The target is an RNA-binding protein from cyanobacteria (Cyanophyceae), and the sequence used here may be just one domain of it.

Target sequence: MDDKVQQGESWLENLLQLSGLDASVKHEAAHMADDGSCWIEIDASSLTPEQIQALTGSHGEVLDSMQYLINTTLNLGKQEGSQQPYTIELNGYRARRQAELKQIAENAVNRVLETGEEYEIPSLSSAERRQVHTYLKDYEHIKTESRGQEPDRRLVVRRLD

The site is mostly helical, with a few loop residues, and mixes hydrophobic side chains with serines and glutamates. Facing it is a 76-residue minibinder with two helices.

Starting binder: MKKKKKKKRKEFMKIVSELKVVVDEINSLKYDKYYDHPDGKISKGDKKIIKKLEKIEKKMKKLEKKLIKSFKEIIK

Here is the predicted structure of the unmutated complex.
């Protein structure tokens, strides 16, 4: 457990050093999430807003790519039971995005319950559609499904009754 | 200036996509090795797979260097 955290932190520190950034890992923020993912945070205190934006990308795609790299590098060739998933956080990006998805989902439910008409949530990634779907499972009288084909695939929220 | 950063980000994402293909190939070859010989004994077919893995792992290392260089361009 602690060995996996240190492996992830060391890998990320090395990437940051090789890239020439004056940034480090925020060691106190490292923790195991409920889903078994090891969360590792880049310390943004020495970074400019422009550098943070560059590390994140317009839709988190750069941060997601860094996360893909750590998971690939540290888990390549390991059996499924030996793998350790990692999540890389920067400047609260993932927490803010989760809160945004929660708000989007709640707004969709409110619109469906008020109008009785189904509502389509556009522009979510496959992972984001799954998160919203999971969040909405606890709502009575609400159903979700995905419609369309990538990149225009949408999550549709509708009323059961 | 914003267009130049978007272009560098697209270049980075292209390299990431190439790396994903190489990783998928490595995993497929390793899975084939274990399926064909569950007792772990090496055969003539295993030597061919090992040689393919060595070549692809060299390609992966080249892509990783290219990726780090592209990453550095994004954050400058």
């Amino acid at each position: 457990m602690d060995d996996k955290v240190q492996q992830g932190e060391s890998w990320l520190e090395n990437l940051l050093q090789l890239s020439g950034l004056d940034a480090s890992v925020k060691h106190e923020a490292a923790h195991m999430a409920d889903d078994g993912s090891c969360w590792i945070e880049i310390d943004a205190s020495s970074l400019t807003p422009e550098q943070i934006q560059a590390l994140t990308g317009s839709h988190g795609e750069v941060l997601d790519s860094m996360q893909y790299l750590i998971n690939t590098t540290l888990n390549l060739g390991k059996q499924e039971g030996s793998q350790q998933p990692y999540t890389i956080e920067l400047n609260g990006y993932r927490a803010r995005r989760q809160a945004e998805l929660k708000q989007i989902a709640e707004n969709a439910v409110n619109r469906v319950l008020e109008t009785g008409e189904e509502y389509e949530i556009p522009s979510l990634s496959s992972a984001e559609r799954r998160q919203v779907h999971t969040y909405l499972k606890d709502y009575e009288h609400i159903k979700t499904e995905s419609r369309g084909q990538e990149p225009d695939r949408r999550l549709v929220v509708r009323r059961l009754d | 200036m914003k267009k130049k950063k978007k272009k560098k980000r697209k270049e980075f994402m292209k390299i990431v996509s190439e790396l994903k293909v190489v990783v998928d190939e490595i995993n497929s070859l390793k899975y084939d090795k274990y399926y064909d010989h569950p007792d772990g004994k090496i055969s003539k077919g295993d030597k061919k797979i090992i040689k393919k893995l060595e070549k692809i792992e060299k390609k992966m290392k080249k892509l990783e260097k290219k990726l780090i260089k592209s990453f550095k361009e994004i954050i400058k």

Every structure and outcome here comes from computation, with nothing measured. Each mutant is built on the best binder so far, the working design, and compared with it.

## Lys72Leu

Which way does predicted binding move with Lys72Leu? Sharply downward. The binder's Lys72, on the second helix, rests against the target's Ser19, and with leucine the complex can no longer be modelled reliably. A long side chain with a polar tip may suit this spot beside a serine better than a branched hydrocarbon.

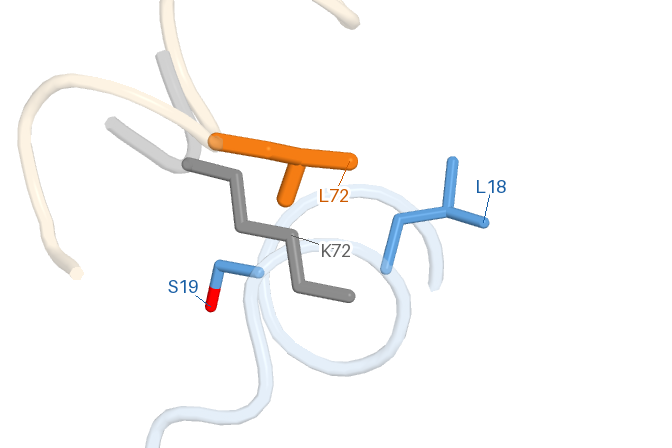
Lys72Leu beside the target's Leu18 and Ser19, with the old side chain in gray, the new one in orange and target residues in blue. Throughout, dashed lines are the polar contacts of just the one model drawn; some don't hold up in repeat predictions, and the text doesn't count them.

## Arg9Ser/Val16Tyr

Is Arg9Ser/Val16Tyr expected to gain or lose affinity? To lose a great deal. On the first helix, Arg9 forms a salt bridge with the target's Glu61, hydrogen-bonds to its Ser58 and lies against its Val62. Binder Val16 meets target Ser65. The mutant has no dependable placement: serine lacks arginine's reach and charge, and tyrosine may be too bulky, but either could be responsible.

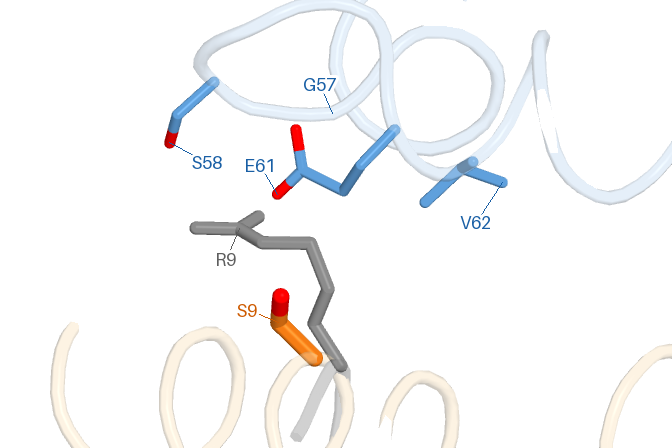
Arg9Ser, laid onto the earlier pose, near the target's Gly57, Ser58, Glu61 and Val62.

## Phe71Ile

Would Phe71Ile disrupt binding? Yes, binding is predicted to weaken. Phe71 reaches from the second helix to the target's Leu15, Ser19, Leu55 and Met66. Isoleucine leaves the binder's position uncertain, which suggests that this largely oily pocket needs the size and shape of a ring.

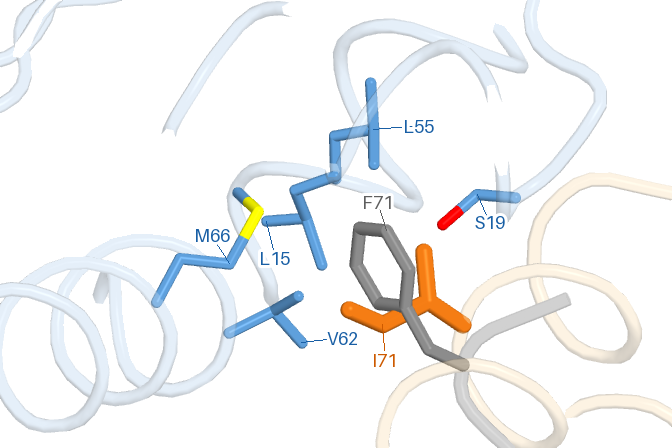
Phe71Ile among the target's Leu15, Ser19, Leu55, Val62 and Met66.

## Arg9Ala/Ile74Val

Where does Arg9Ala/Ile74Val take predicted binding? Far downward. Alanine cannot make Arg9's salt bridge or hydrogen bond, while valine shortens a second-helix residue that only grazes the target's Ala54. No trustworthy complex emerges. Losing arginine is the likelier cause, though the pair cannot be separated.

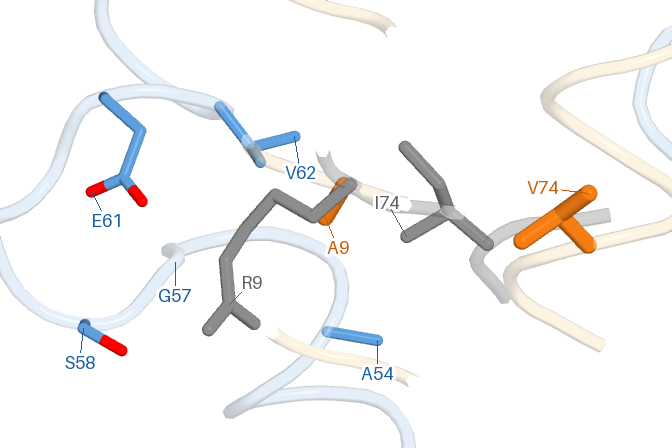
Arg9Ala/Ile74Val, laid onto the earlier pose, with the target's Ala54, Gly57, Ser58, Glu61 and Val62.

## Phe12Ser/Phe71Arg

Is Phe12Ser/Phe71Arg likely to gain or lose affinity? The prediction is a heavy loss. Phe12, on the first helix, covers the target's Val62 and Ser65. This mutant removes both that ring and Phe71's, and finds no convincing fit. Serine offers little surface, and burying arginine among leucines and methionine would be costly, so both may contribute.

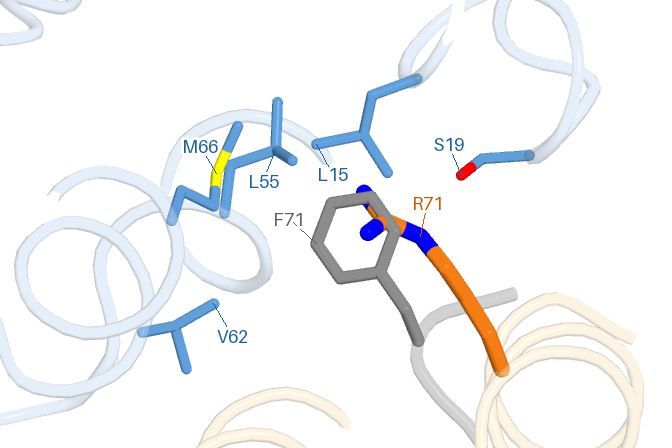
Phe71Arg, laid onto the earlier pose, among the target's Leu15, Ser19, Leu55, Val62 and Met66.

## Lys72Arg

Would Lys72Arg disturb binding? No, predicted binding stays about the same. Arginine keeps lysine's contact with the target's Ser19, leans on its Leu18 and hydrogen-bonds to that leucine's backbone. Preserving length and positive charge seems sufficient, and the extra contacts bring no clear gain. The working design keeps lysine.

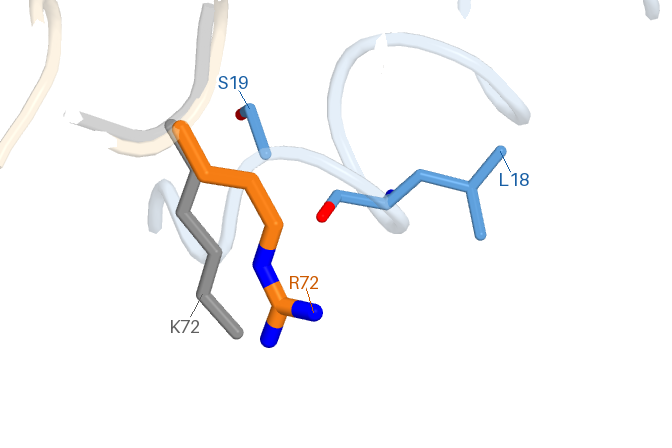
Lys72Arg next to the target's Leu18 and Ser19.

## Leu19Ala

Which direction does binding move with Leu19Ala? Steeply down, in the prediction. The binder's Leu19, on the first helix, merely brushes the target's Leu69, yet with alanine the binding mode becomes unclear. So light a contact doesn't explain the loss. Leucine may help hold the binder's own helices together.

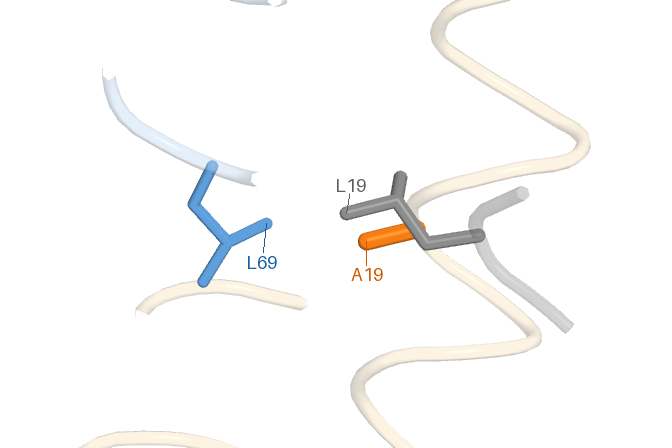
Leu19Ala near the target's Leu69.

## Ile26Asp/Glu64Gln

Should we expect Ile26Asp/Glu64Gln to gain or lose affinity? Neither; predicted affinity roughly holds. On the first helix, aspartate gives up Ile26's contact with the target's Leu76. On the second, Glu64 only skims target Thr73, whereas glutamine meets target Leu69 and hydrogen-bonds to target Thr72. Other contacts come and go, so gains and losses may cancel. Neither mutation is kept.

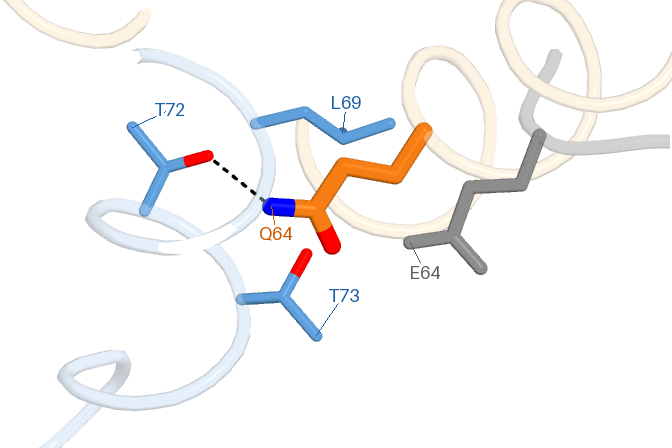
Glu64Gln with the target's Leu69, Thr72 and Thr73.

## Asp36Arg/Glu64Tyr

Would Asp36Arg/Glu64Tyr disrupt binding? No, it enhances predicted binding. Position 36, on the first helix, has no lasting target contact before or after. Tyr64 lightly touches the target's Trp11 and Leu69 as well as its Thr73. A ring may suit those hydrophobic neighbours better than an acid, but such faint contacts hardly explain the gain, and the charge reversal could matter too. Both mutations enter the working design.

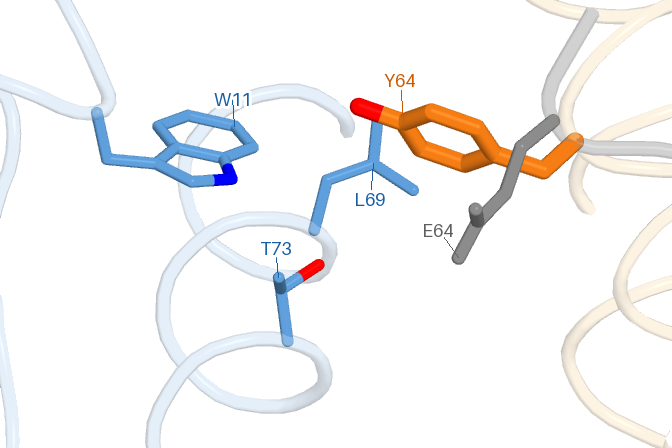
Glu64Tyr near the target's Trp11, Leu69 and Thr73.

## Val16Ile/Ile74Leu

Which way does predicted binding go with Val16Ile/Ile74Leu? Upward. Ile16 keeps valine's contact with the target's Ser65 and extends to its Leu69. Binder residue 74, which by now rests on target Val62, stays there as leucine. The extra carbon at 16 plausibly fills a small gap, although leucine may also fit better. Both are carried forward.

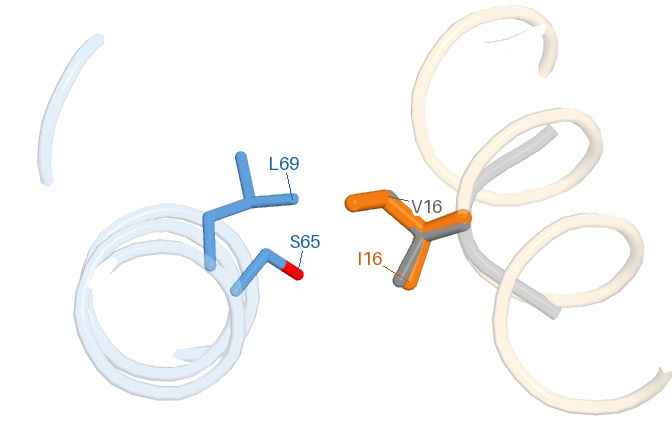
Val16Ile against the target's Ser65 and Leu69.

## Leu74Trp

Is Leu74Trp expected to gain or lose affinity? To lose it, by a wide margin. Leucine sits against the target's Val62, but with tryptophan the binder has no reliable position. The double ring is probably too large for the space.

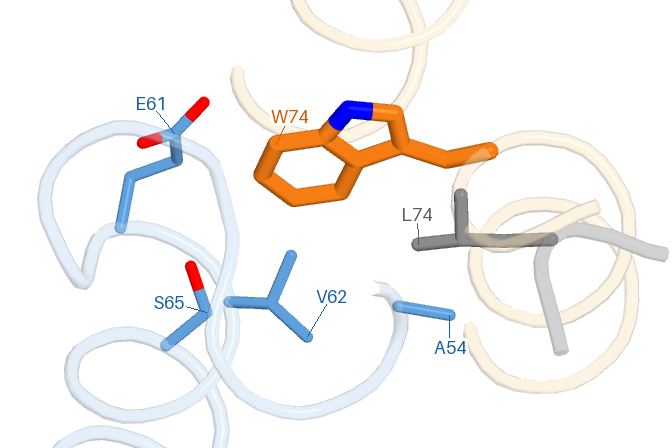
Leu74Trp with the target's Ala54, Glu61, Val62 and Ser65.

## Leu74Pro

Would Leu74Pro upset binding? Yes, the predicted disruption is severe. Proline removes the side chain that reaches the target's Val62, and the modelled complex becomes doubtful. Lacking a backbone NH, proline may also distort the helix end that carries the binder's Ile75.

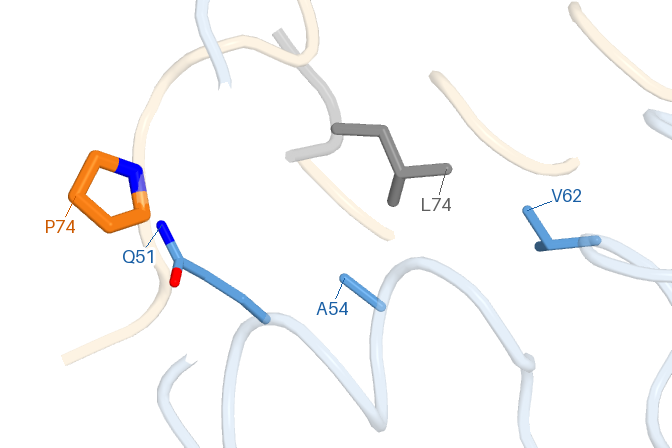
Leu74Pro, laid onto the earlier pose, near the target's Gln51, Ala54 and Val62.

## Ile16Leu/Ile75Ala

How does predicted binding shift with Ile16Leu/Ile75Ala? It falls a long way. Ile75 nestles against the target's Leu21, Ala54 and Leu55, a patch alanine is probably too small to cover. Leucine at 16 also reshapes the side chain facing target Ser65 and Leu69. With no credible complex to inspect, the blame can't be divided.

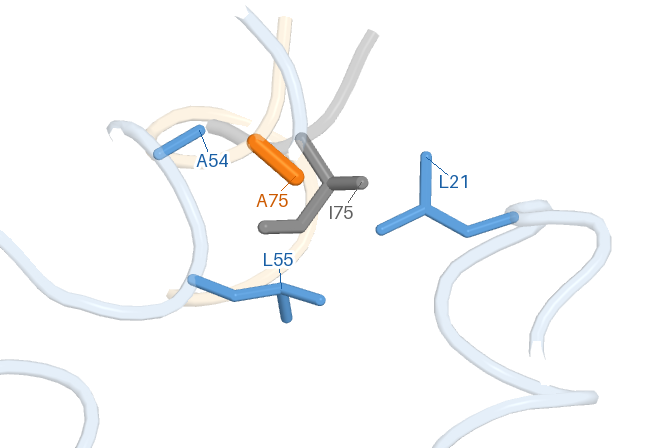
Ile75Ala beside the target's Leu21, Ala54 and Leu55.

## Lys72Leu/Leu74Tyr

Is Lys72Leu/Leu74Tyr likely to gain or lose affinity? A large loss is predicted. Leu72 touches the target's Leu18 as well as its Ser19, and Tyr74 keeps target Val62 while hydrogen-bonding to the backbone of target Ala54. Elsewhere, though, the binder's Arg9, Phe12 and Phe71 each lose some packing. Tyrosine may crowd the interface, but Lys72Leu already fared badly alone.

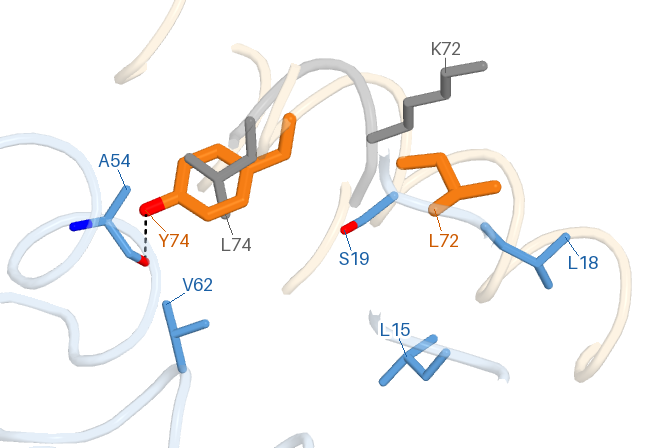
Lys72Leu/Leu74Tyr with the target's Leu15, Leu18, Ser19, Ala54 and Val62.

## Lys20Gln/Leu74Ala

Would Lys20Gln/Leu74Ala disrupt binding? Yes, modelled binding weakens. On the first helix, glutamine preserves Lys20's contact with the target's Tyr68. Ala74 loses target Val62 and only grazes target Ala54, and the binder's Phe12 slips off that valine too. Underfilling around Val62 is a plausible cause, though the lost positive charge may count.

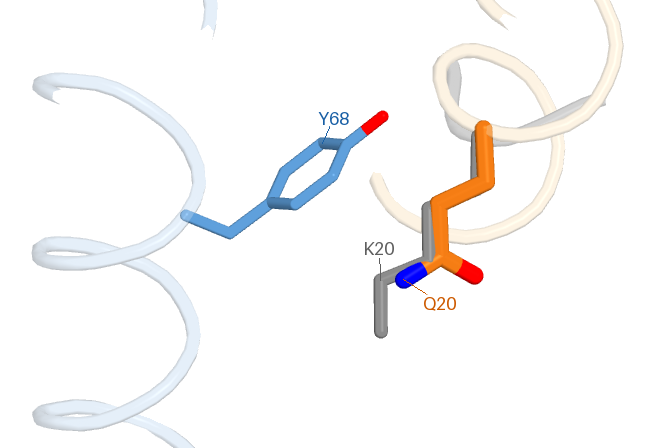
Lys20Gln beside the target's Tyr68.

## Ile75Phe

Which direction does predicted binding take with Ile75Phe? Upward. Phenylalanine keeps isoleucine's contacts with the target's Leu21, Ala54 and Leu55, and reaches its Ser19 as well. On the other helix, binder Lys5 gains a salt bridge to target Glu50. The broad ring seems to cover this patch more fully, and it joins the working design.

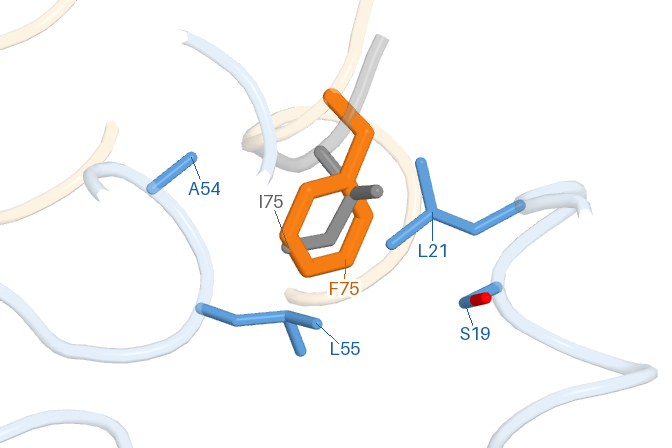
Ile75Phe against the target's Ser19, Leu21, Ala54 and Leu55.

## Leu19Asp

Is Leu19Asp predicted to gain or lose affinity? To lose much of it. The binder's Leu19 lightly touches target Tyr68 and Leu69, while aspartate holds no steady contact. The whole binder shifts, breaking Lys5's salt bridge and Phe12's contact with target Val62. As with alanine, this hints that leucine supports the binder's shape or seating.

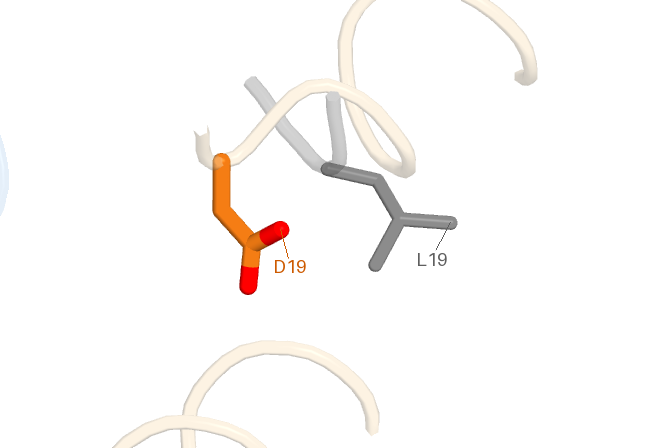
Leu19Asp, with the old binder laid onto the new pose and no target residue close enough to draw.

## Tyr64Gln/Phe75Leu

Would Tyr64Gln/Phe75Leu disturb binding? Yes, and badly, according to the prediction. Position 64 trades a faint touch on the target's Trp11 for one on its Thr73. Leu75 retains target Leu21, Ala54 and Leu55 but falls short of target Ser19, and the binder's Lys5 salt bridge disappears. That reverses what phenylalanine brought, although losing tyrosine may add to the damage.

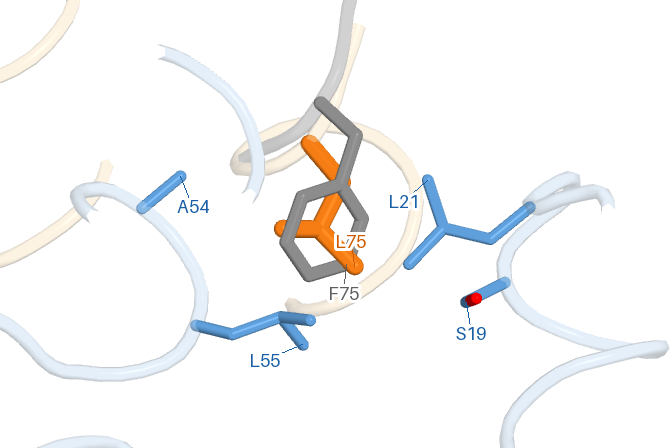
Phe75Leu with the target's Ser19, Leu21, Ala54 and Leu55.

## Arg9Glu/Leu19Asp

Where does predicted binding go with Arg9Glu/Leu19Asp? Sharply down. Glutamate puts a negative charge where Arg9 paired with the target's Glu61, and aspartate again replaces the binder's Leu19. No dependable complex results. Repulsion is plausible, but Leu19Asp causes a large drop by itself.

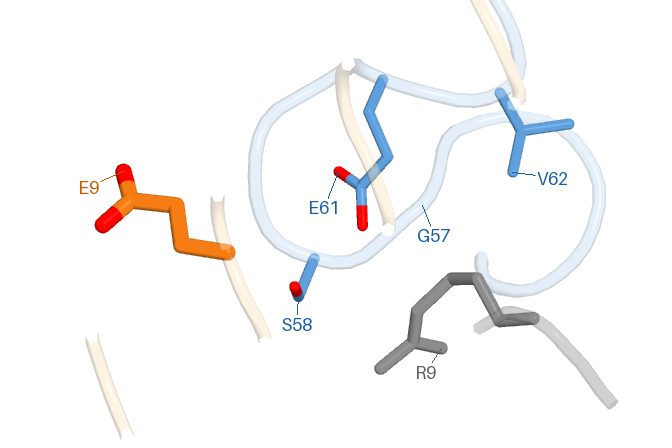
Arg9Glu, laid onto the earlier pose, near the target's Gly57, Ser58, Glu61 and Val62.

## What this target wants

The best design carries Val16Ile/Asp36Arg/Glu64Tyr/Ile74Leu/Ile75Phe. Its predicted binding is far better than the starting binder's, and its interface is modelled with confidence.

Final binder: MKKKKKKKRKEFMKIISELKVVVDEINSLKYDKYYRHPDGKISKGDKKIIKKLEKIEKKMKKLYKKLIKSFKELFK

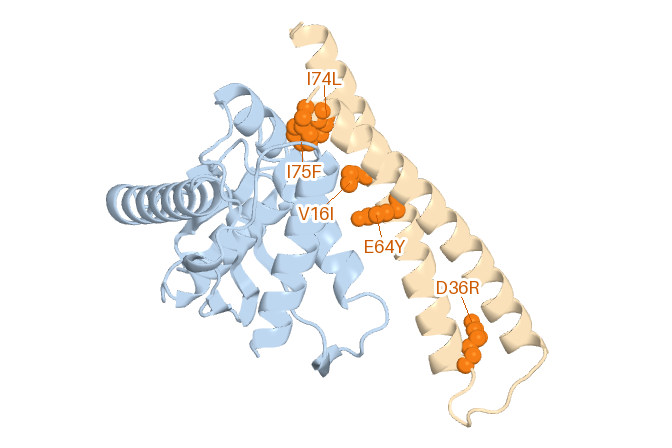
The final complex, with the target in pale blue, the binder in pale orange and the side chains changed from the start as orange spheres.

The predictions favor aromatic rings at binder positions 71 and 75. Phe71 meets the target's Leu15, Ser19 and Met66, and Phe75 covers its Ser19, Leu21, Ala54 and Leu55. At both positions, phenylalanine outperforms isoleucine in a direct swap.

Around the target's Val62, Ser65 and Leu69, they favor a snug hydrophobic fit from binder Phe12, Ile16 and Leu74, though these choices rest partly or wholly on double mutants. Position 74 appears to need a medium aliphatic side chain, so avoid tryptophan and proline, and be wary of tyrosine and alanine. Keep the binder's Leu19 too, however little of the target it touches.

They also favor long, positively charged side chains. Binder position 72 takes lysine or arginine but does poorly with leucine. Binder Lys5 and Arg9 pair with the target's Glu50 and Glu61, and every mutant lacking Arg9 fares much worse, though each carries a second mutation. Arg36 and Tyr64 are favored as a pair, with their separate contributions unknown.